The target is 23S rRNA pseudouridine1911/1915/1917 synthase from Bacteroidota.

Target sequence: MVFVDGKIASTATMIKGTERITYSPAIEVERGKKLVLKLEVVYEDDYLAIVNKPAGILVSGNSFKTITNALVLNLDRSGQVDVTKPQPVHRLDYPTTGLLLVGKTTSSILALNQLFQNKEIAKTYKAVTIGPMSIKGSINQTIDVKEAESFYEVLKTVPSARFGCLNLVKLVPTTGRRHQLRKHLSGIGNPIFGDLEYGQDNLILKGKGLYLHAFSLEFIHPFTHKRMHVKKNPPTKFDKIFAE

Starting minibinder sequence: NLEEAVEQYLKVEKVLLKRLENGDDDEDFDAELIMDNLKENHKNFVKQLKKFEKEEKKKKKKKKKKKKQ

Backbone model:
């Protein structure tokens, strides 16, 4: 936190030049902590990166084991003047796998945050769901009294002795409410395979994790102005369900 | 240029802070991540101010040496 005259300050306050500027290093002694965890880097340039988040780790938080703490050992340092410690710009759930967008400069972090705010980043997910399901549809059920919207399309369906049938589903959320896809799919009677929290009684698969994967990101690169369309296939456990 | 970069930062920062005040955060606009990002940006800006001041002192010393010769 930076303070001007005892108040928390914005960047504008610091630039005006006649005010006292104080910095309180005790607030954010960032740890020199670096998590040794190999991350798959799907894309990287001098401004941003996209990593494939594994299951079973938080993106960020107070614990040592986070994606944020692993980024510095997996990414190249930017050569730009405004280089900073790499930071994720959005979240995925603890058990969710897939594409996570990271900024490497102060300007890229701000630009990516603005792209998300303006809904200028198109995201798709893949999931395995349980039970009979319409080929496609939309889900608009509110989450915590806030508007939420998810589109879905069933790509494949296979029979299952225990679960009736399992579906490979493409998902396009237009909002990012916490646990949105998990809540929406459970709410229409088609919970995500392996969801311990929102699954139905006697239909919860244990021991294989959540079958939810952040599959693609599409946006205009804020610095090169190229159209970006980055994809990463789900973990192989998905293929084992739908093989042949 | 620097003035244009500063104006762009201020515009984006203002919009982000205003949305955080509304309490309508989500996974694509997470309050904790946004505040951490803004904090890192502020630290980087302070470092650049100190670097600019250091370079201005070096220029003043060079001018004084030229006058003494």
């Amino acid at each position: 936190m930076v303070f001007v005259d005892g108040k928390i300050a914005s960047t504008a306050t610091m630039i005006k030049g006649t005010e006292r500027i104080t910095y309180s290093p005790a607030i954010e002694v960032e740890r020199g902590k670096k998590l040794v965890l190999k991350l798959e880097v799907v894309y990287e340039d001098d401004y941003l990166a996209i990593v494939n988040k594994p299951a079973g780790i938080l993106v960020s938080g107070n614990s040592f084991k986070t994606i944020t703490n692993a980024l510095v050992l997996n990414l190249d340092r930017s050569g730009q003047v405004d280089v900073t410690k790499p930071q994720p710009v959005h979240r995925l759930d603890y058990p969710t796998t897939g594409l996570l967008l990271v900024g490497k400069t102060t300007s890229s972090i701000l630009a990516l945050n603005q792209l998300f705010q303006n809904k200028e980043i198109a995201k798709t997910y893949k999931a395995v769901t349980i039970g009979p399901m319409s080929i496609k549809g939309s889900i608009n059920q509110t989450i915590d009294v806030k508007e939420a919207e998810s589109f879905y399309e069933v790509l494949k369906t296979v029979p299952s002795a225990r679960f009736g049938c399992l579906n490979l589903v493409k998902l396009v959320p237009t909002t990012g409410r916490r646990h949105q896809l998990r809540k929406h799919l459970s709410g229409i009677g088609n919970p995500i395979f392996g969801d311990l929290e929102y699954g139905q009684d006697n239909l919860i698969l244990k021991g294989k994790g959540l079958y939810l994967h952040a599959f693609s990101l599409e946006f205009i690169h804020p610095f090169t102005h190229k159209r970006m369309h980055v994809k990463k296939n789900p973990p192989t456990k998905f293929d084992k369900i739908f093989a042949e | 240029n620097l003035e244009e970069a500063v104006e762009q930062y201020l515009k984006v920062e203002k919009v982000l802070l205003k949305r955080l005040e509304n309490g309508d955060d989500d996974e694509d606009f997470d309050a904790e991540l946004i505040m951490d990002n803004l904090k890192e940006n502020h630290k980087n800006f302070v470092k650049q101010l100190k670097k600019f001041e250091k370079e201005e002192k070096k220029k003043k010393k060079k001018k004084k040496k030229k006058k003494k010769q």

All structures and binding effects described here are computed predictions that have yet to be tested by experiment.

## Round 1: E13K and L33W

In the binder's first helix, E13 lies against target S10 and T11 and hydrogen-bonds to T11. In its second helix, L33 rests on target P88, V89 and H90. With E13K and L33W, the variant scores below the parent, the best design so far. No reliable binding pose emerges. Lysine cannot accept hydrogen bonds as glutamate does, and tryptophan may be too bulky, but either edit could be responsible.

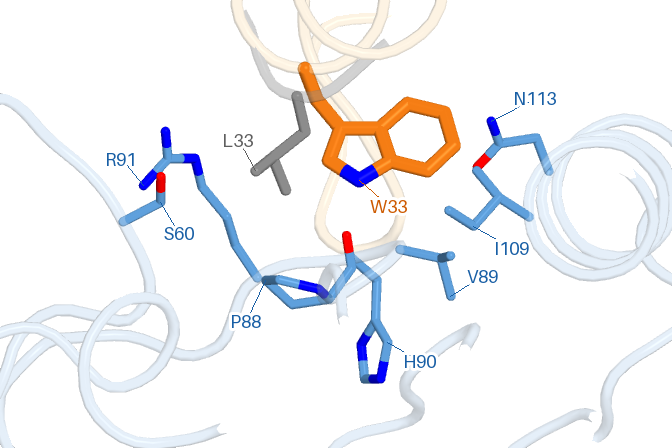
L33W near target P88, V89 and H90, with the variant overlaid on the parent's pose, the old side chain gray, the new one orange and target residues blue. Throughout, dashed lines are the polar contacts of just the one model drawn; the discussion ignores those that don't recur across predictions.

## Round 2: V12I

V12I adds one carbon to a first-helix side chain that touches target L110 and Q114. The design scores about level with the parent, which stays. Isoleucine keeps the L110 contact and loses Q114, so the extra bulk appears to offer little.

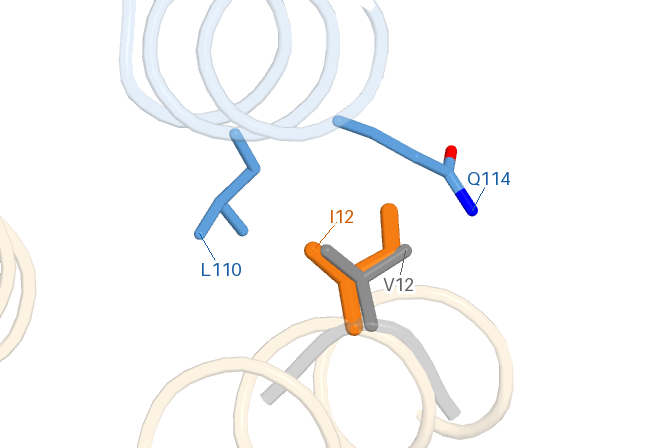
V12I beside target L110 and Q114.

## Round 3: D30T and N37R

Binder D30, in the loop between the helices, forms a salt bridge with target R91, while N37 in the second helix touches target I109. Combining D30T with N37R scores below the parent and leaves the pose uncertain. Threonine cannot make the salt bridge, and arginine puts a long, charged chain beside a hydrophobic residue. Either could explain the decline.

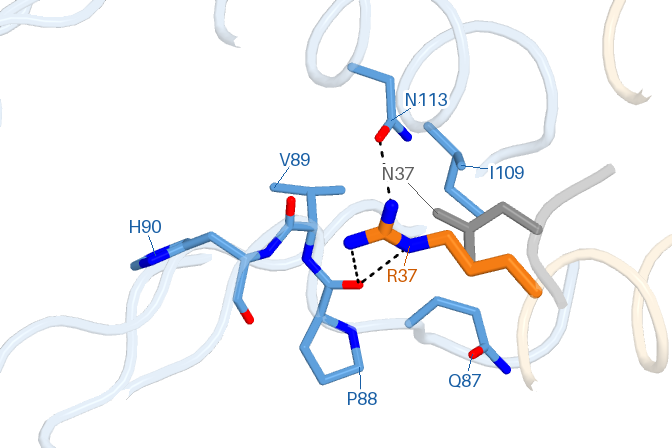
N37R with target P88, I109 and N113.

## Round 4: V15I

Binder V15, in the first helix, only grazes target Q117. V15I scores essentially the same as the parent and is not kept. Isoleucine brushes both Q114 and Q117, probably too lightly to matter.

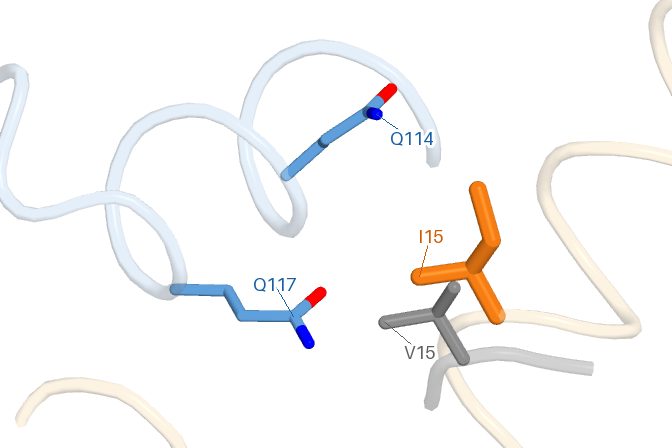
V15I beside target Q114 and Q117.

## Round 5: L33V

L33V shortens the binder side chain that sits on target P88, V89 and H90. This variant scores far above the parent and takes its place.

Valine retains V89 and H90 while giving up P88. Elsewhere, binder R19 gains a hydrogen bond to target Q117, and binder D25 and D26 gain salt bridges to target R178 and K146, respectively. A compact hydrophobic residue may let the helix and loop settle more comfortably, a reading that also fits the tryptophan variant in round 1.

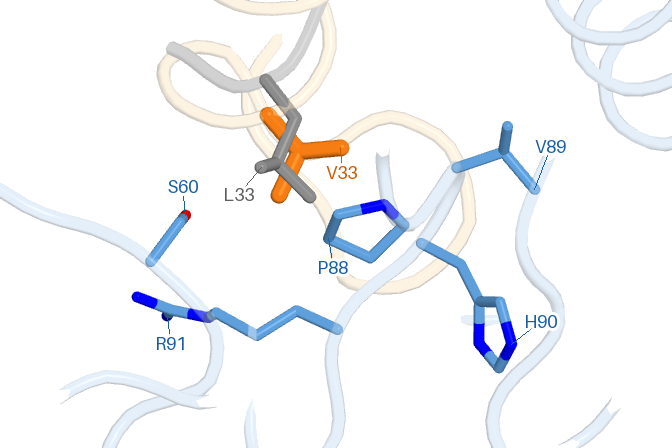
L33V against target P88, V89 and H90.

## Round 6: L16E

Binder L16, in the first helix, rests against target N113. With L16E the design scores far below the parent, and no dependable pose is found. A likely reason is that glutamate would have to shed water to sit here, with no positive partner in N113 to compensate.

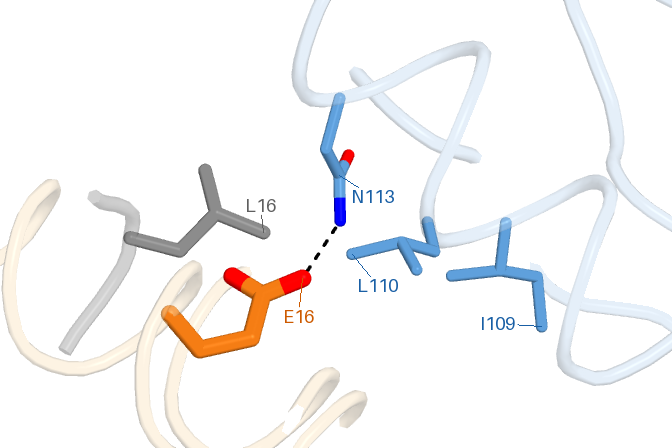
L16E near target I109, L110 and N113.

## Round 7: L17Y and F45M

In the parent, first-helix L17 touches target S10, and second-helix F45 lies on target T11 and I15. Together, L17Y and F45M score far below the parent. The binder shifts: tyrosine meets T11, methionine finds no lasting contact, and binder Y9 and L10 lose packing. Removing one ring or adding the other may unsettle this patch.

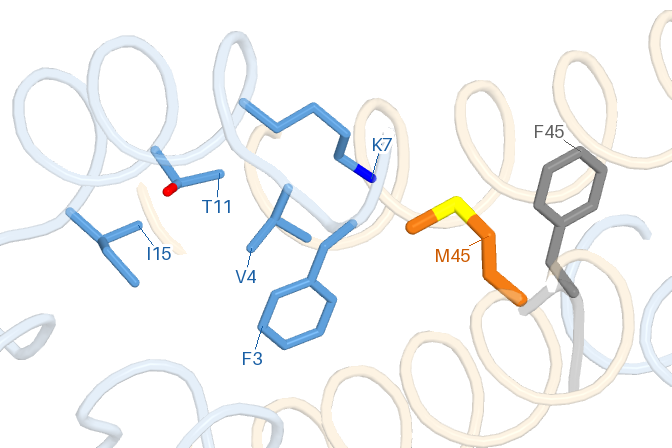
F45M near target T11 and I15.

## Round 8: Y9F and N37D

Binder Y9, in the first helix, contacts target T11, T106 and L110. Binder N37 now hydrogen-bonds to target N113 and the P88 backbone, besides touching I109. The variant carrying Y9F and N37D scores far below the parent and has no well-defined pose.

Aspartate lacks the amide group that lets asparagine donate a hydrogen bond, so a need for a small, neutral donor would fit both this round and round 3. Neither round isolates position 37, however, and the lost tyrosine hydroxyl may contribute.

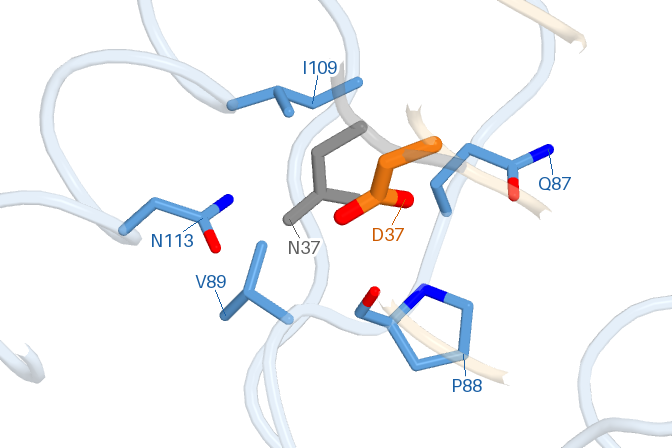
N37D with target P88, I109 and N113.

## Round 9: K43E and V46Y

Along the binder's second helix, K43 skims target Y23 and V46 contacts target M14. Introducing K43E and V46Y gives a design that scores far below the parent, without a trustworthy pose. The charge reversal may be repelled by nearby target E28, or the tyrosine may crowd M14.

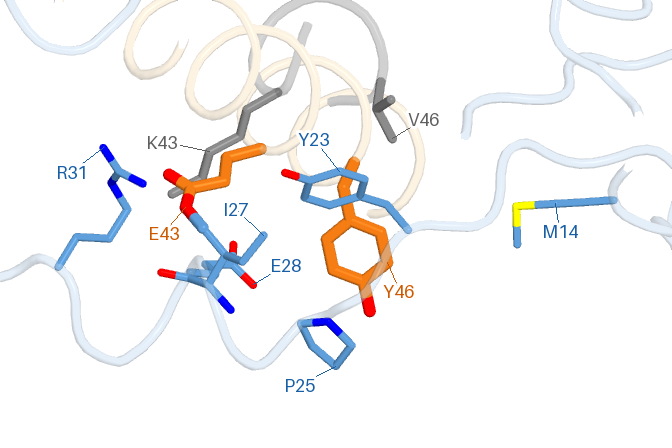
V46Y and K43E near target M14, Y23 and E28.

## Round 10: E13A and E40Q

Binder E13 hydrogen-bonds to target T11. Second-helix E40 lies against target T84, K85 and Q87 and hydrogen-bonds to the K85 backbone. E13A with E40Q scores below the parent.

In the shifted pose, alanine makes no stable contact and binder Y9 loses its packing. Glutamine stays on K85 and Q87 but hydrogen-bonds to T84 instead. Since both replacements of E13 accompany a decline, its bonds to T11 may help hold this pose, though neither is tested alone.

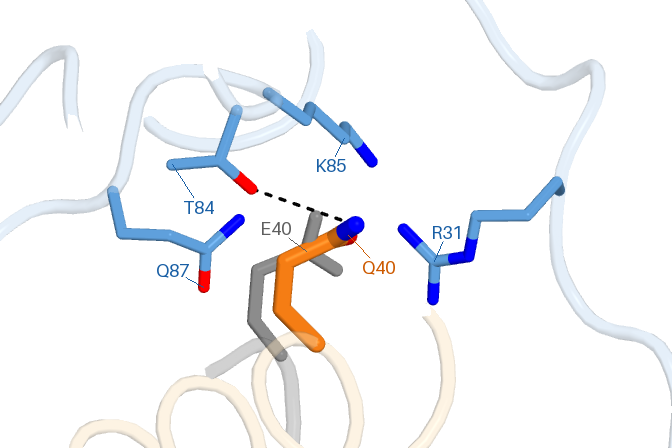
E40Q beside target T84, K85 and Q87.

## Round 11: Y9F, E27I and D36Y

This round combines Y9F, E27I and D36Y. Binder Y9 touches target T11, T106 and L110, and second-helix D36 grazes target S60 and Q87. Loop residue E27 lies along target R177 and R178 and hydrogen-bonds to the backbone at G176 and H179, although it is also near the like-charged D93.

The combination scores far below the parent, and its placement is unresolved. Isoleucine seems poorly suited to such a polar, arginine-rich site, but the other two edits could share the blame.

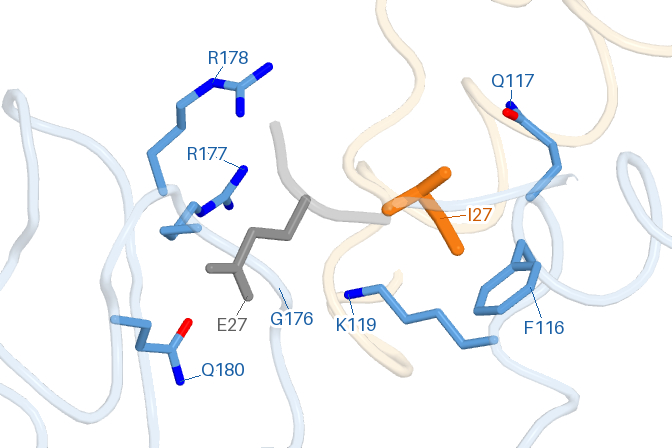
E27I near target G176, R177 and R178, with the variant overlaid on the parent's pose.

## Round 12: K51R

Binder K51, farther along the second helix, has no persistent contact with the target. K51R scores above the parent and is carried forward. Arginine keeps the positive charge and just reaches target V81, a contact too faint to explain the gain.

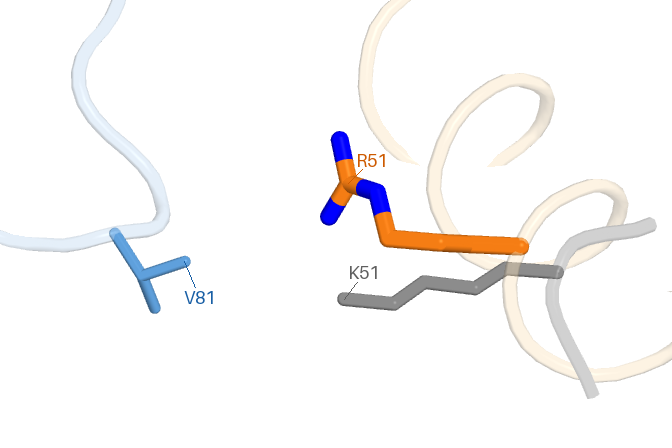
K51R near target V81, with the old binder overlaid on the new pose.

## Round 13: V15F, D36G and N44V

Binder V15 and D36 only brush target Q117 and Q87, respectively. Second-helix N44 touches target T84 and hydrogen-bonds to T106. With V15F, D36G and N44V, the design scores above the parent and becomes the new one.

Phenylalanine spreads across target L110, N113, Q114 and Q117, valine contacts target D82, T84 and T106, and glycine still grazes Q87. The pose shifts, with binder Q8 now hydrogen-bonding to T106 and binder R19 switching from Q117 to N113. The ring may cover surface that isoleucine could hardly reach in round 4, but the credit cannot be divided among the three edits.

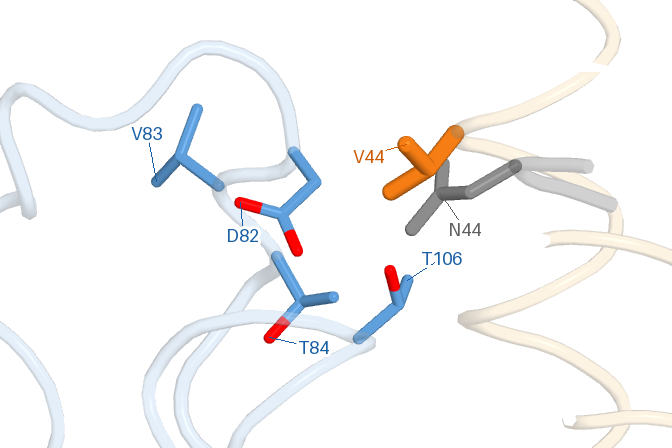
N44V against target D82, T84 and T106.

## Round 14: L16F, F29N and K39H

Binder L16 rests on target N113, loop residue F29 lightly touches target R91, and second-helix K39 makes no regular contact. The set L16F, F29N and K39H scores far below the parent.

The new phenylalanine reaches target I109, L110 and N113, while residues 29 and 39 have no stable partners. The binder moves, losing the bond from its Q8 to target T106 and the packing of its K11 on target L110. The ring may wedge the helix out of place, though the other edits could matter too.

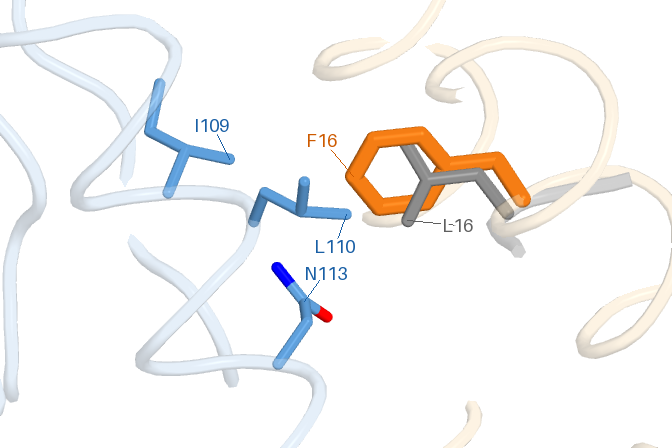
L16F against target I109, L110 and N113.

## Round 15: Y9H and K47R

Binder Y9 no longer has a consistent target contact, and second-helix K47 sits near the like-charged target R77. Y9H with K47R scores above the parent, and both edits are kept.

Histidine also stays clear of the target. Arginine remains near R77 but hydrogen-bonds to the backbone of target V81 and V83, as its multiple donor groups allow. These bonds are a plausible source of the gain, although the edit is not isolated and the pose also shifts, bringing binder D26 onto target Q117.

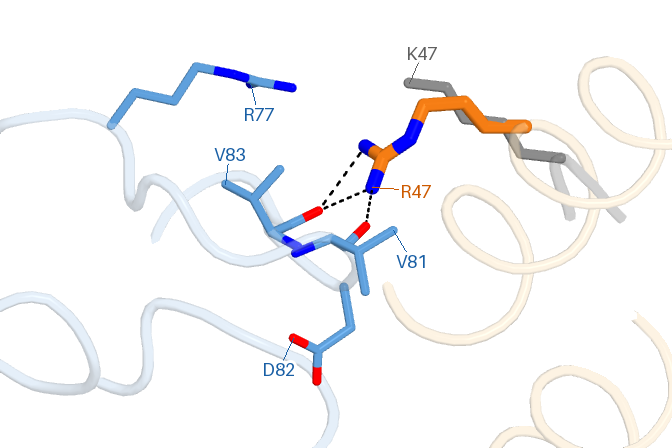
K47R with target R77, V81 and V83.

## Round 16: D28G

Binder D28, in the loop, touches target F116, forms a salt bridge with K123 and shares a backbone hydrogen bond with G176. D28G scores about even with the parent, which is retained. Glycine keeps none of these contacts, and neighboring binder E27 loses salt bridges to target K119 and R177 while gaining contact with T175. The contacts do not explain why so much loss costs so little.

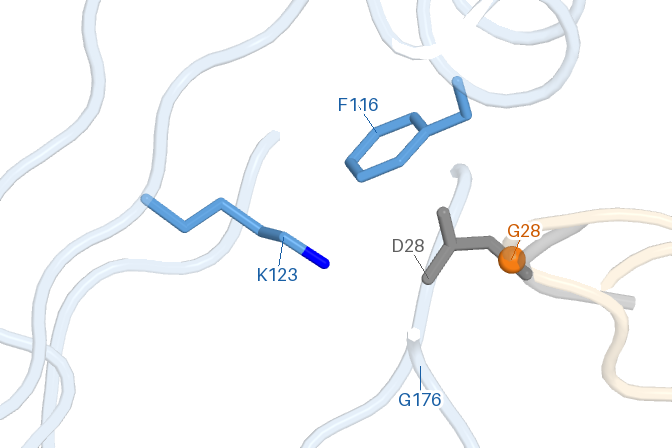
D28G near target F116, K123 and G176.

## What the predictions favor

The best design comes from round 15 and scores far above the start, with a confidently modelled interface. It carries Y9H, V15F, L33V, D36G, N44V, K47R and K51R.

Final sequence: NLEEAVEQHLKVEKFLLKRLENGDDDEDFDAEVIMGNLKENHKVFVRQLKRFEKEEKKKKKKKKKKKKQ

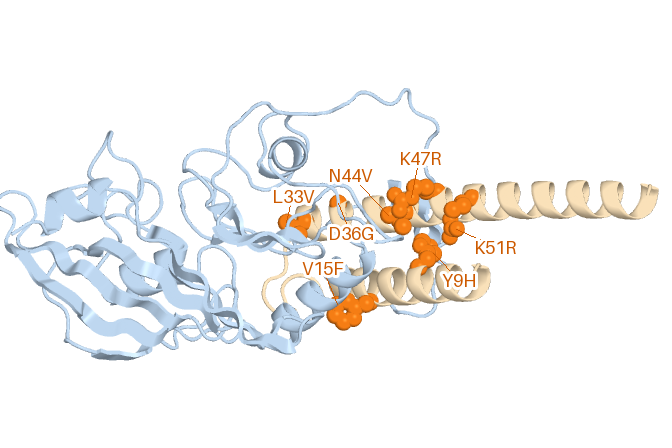
The final complex, with the target pale blue, the binder pale orange and side chains that differ from the start as orange spheres.

The clearest preference is for a compact hydrophobic residue at binder position 33, against target V89 and H90. Along the target helix running from T106 to Q117, the predictions favor nonpolar packing from binder V12, F15 and L16, with hydrogen bonds from Q8, R19 and N37. Against the target loop from V81 to Q87, they favor glutamate at binder position 40, valine at 44 and arginine at 47. The support for F15, N37, E40, V44 and R47 comes from combined edits and is less certain.

An acidic binder loop complements target R91, K119, K123, K146, R177 and R178, though individual salt bridges can be dispensable, as D28 shows. The firmest thing to avoid is a negative charge at binder position 16. More tentatively, the predictions disfavor large rings at 16 and 33, charge at 37, and loss of the acids at 13, 27 and 30. Additional contacts alone do not ensure stronger predicted binding, so each side chain is best judged by how it affects the fit of the whole binder.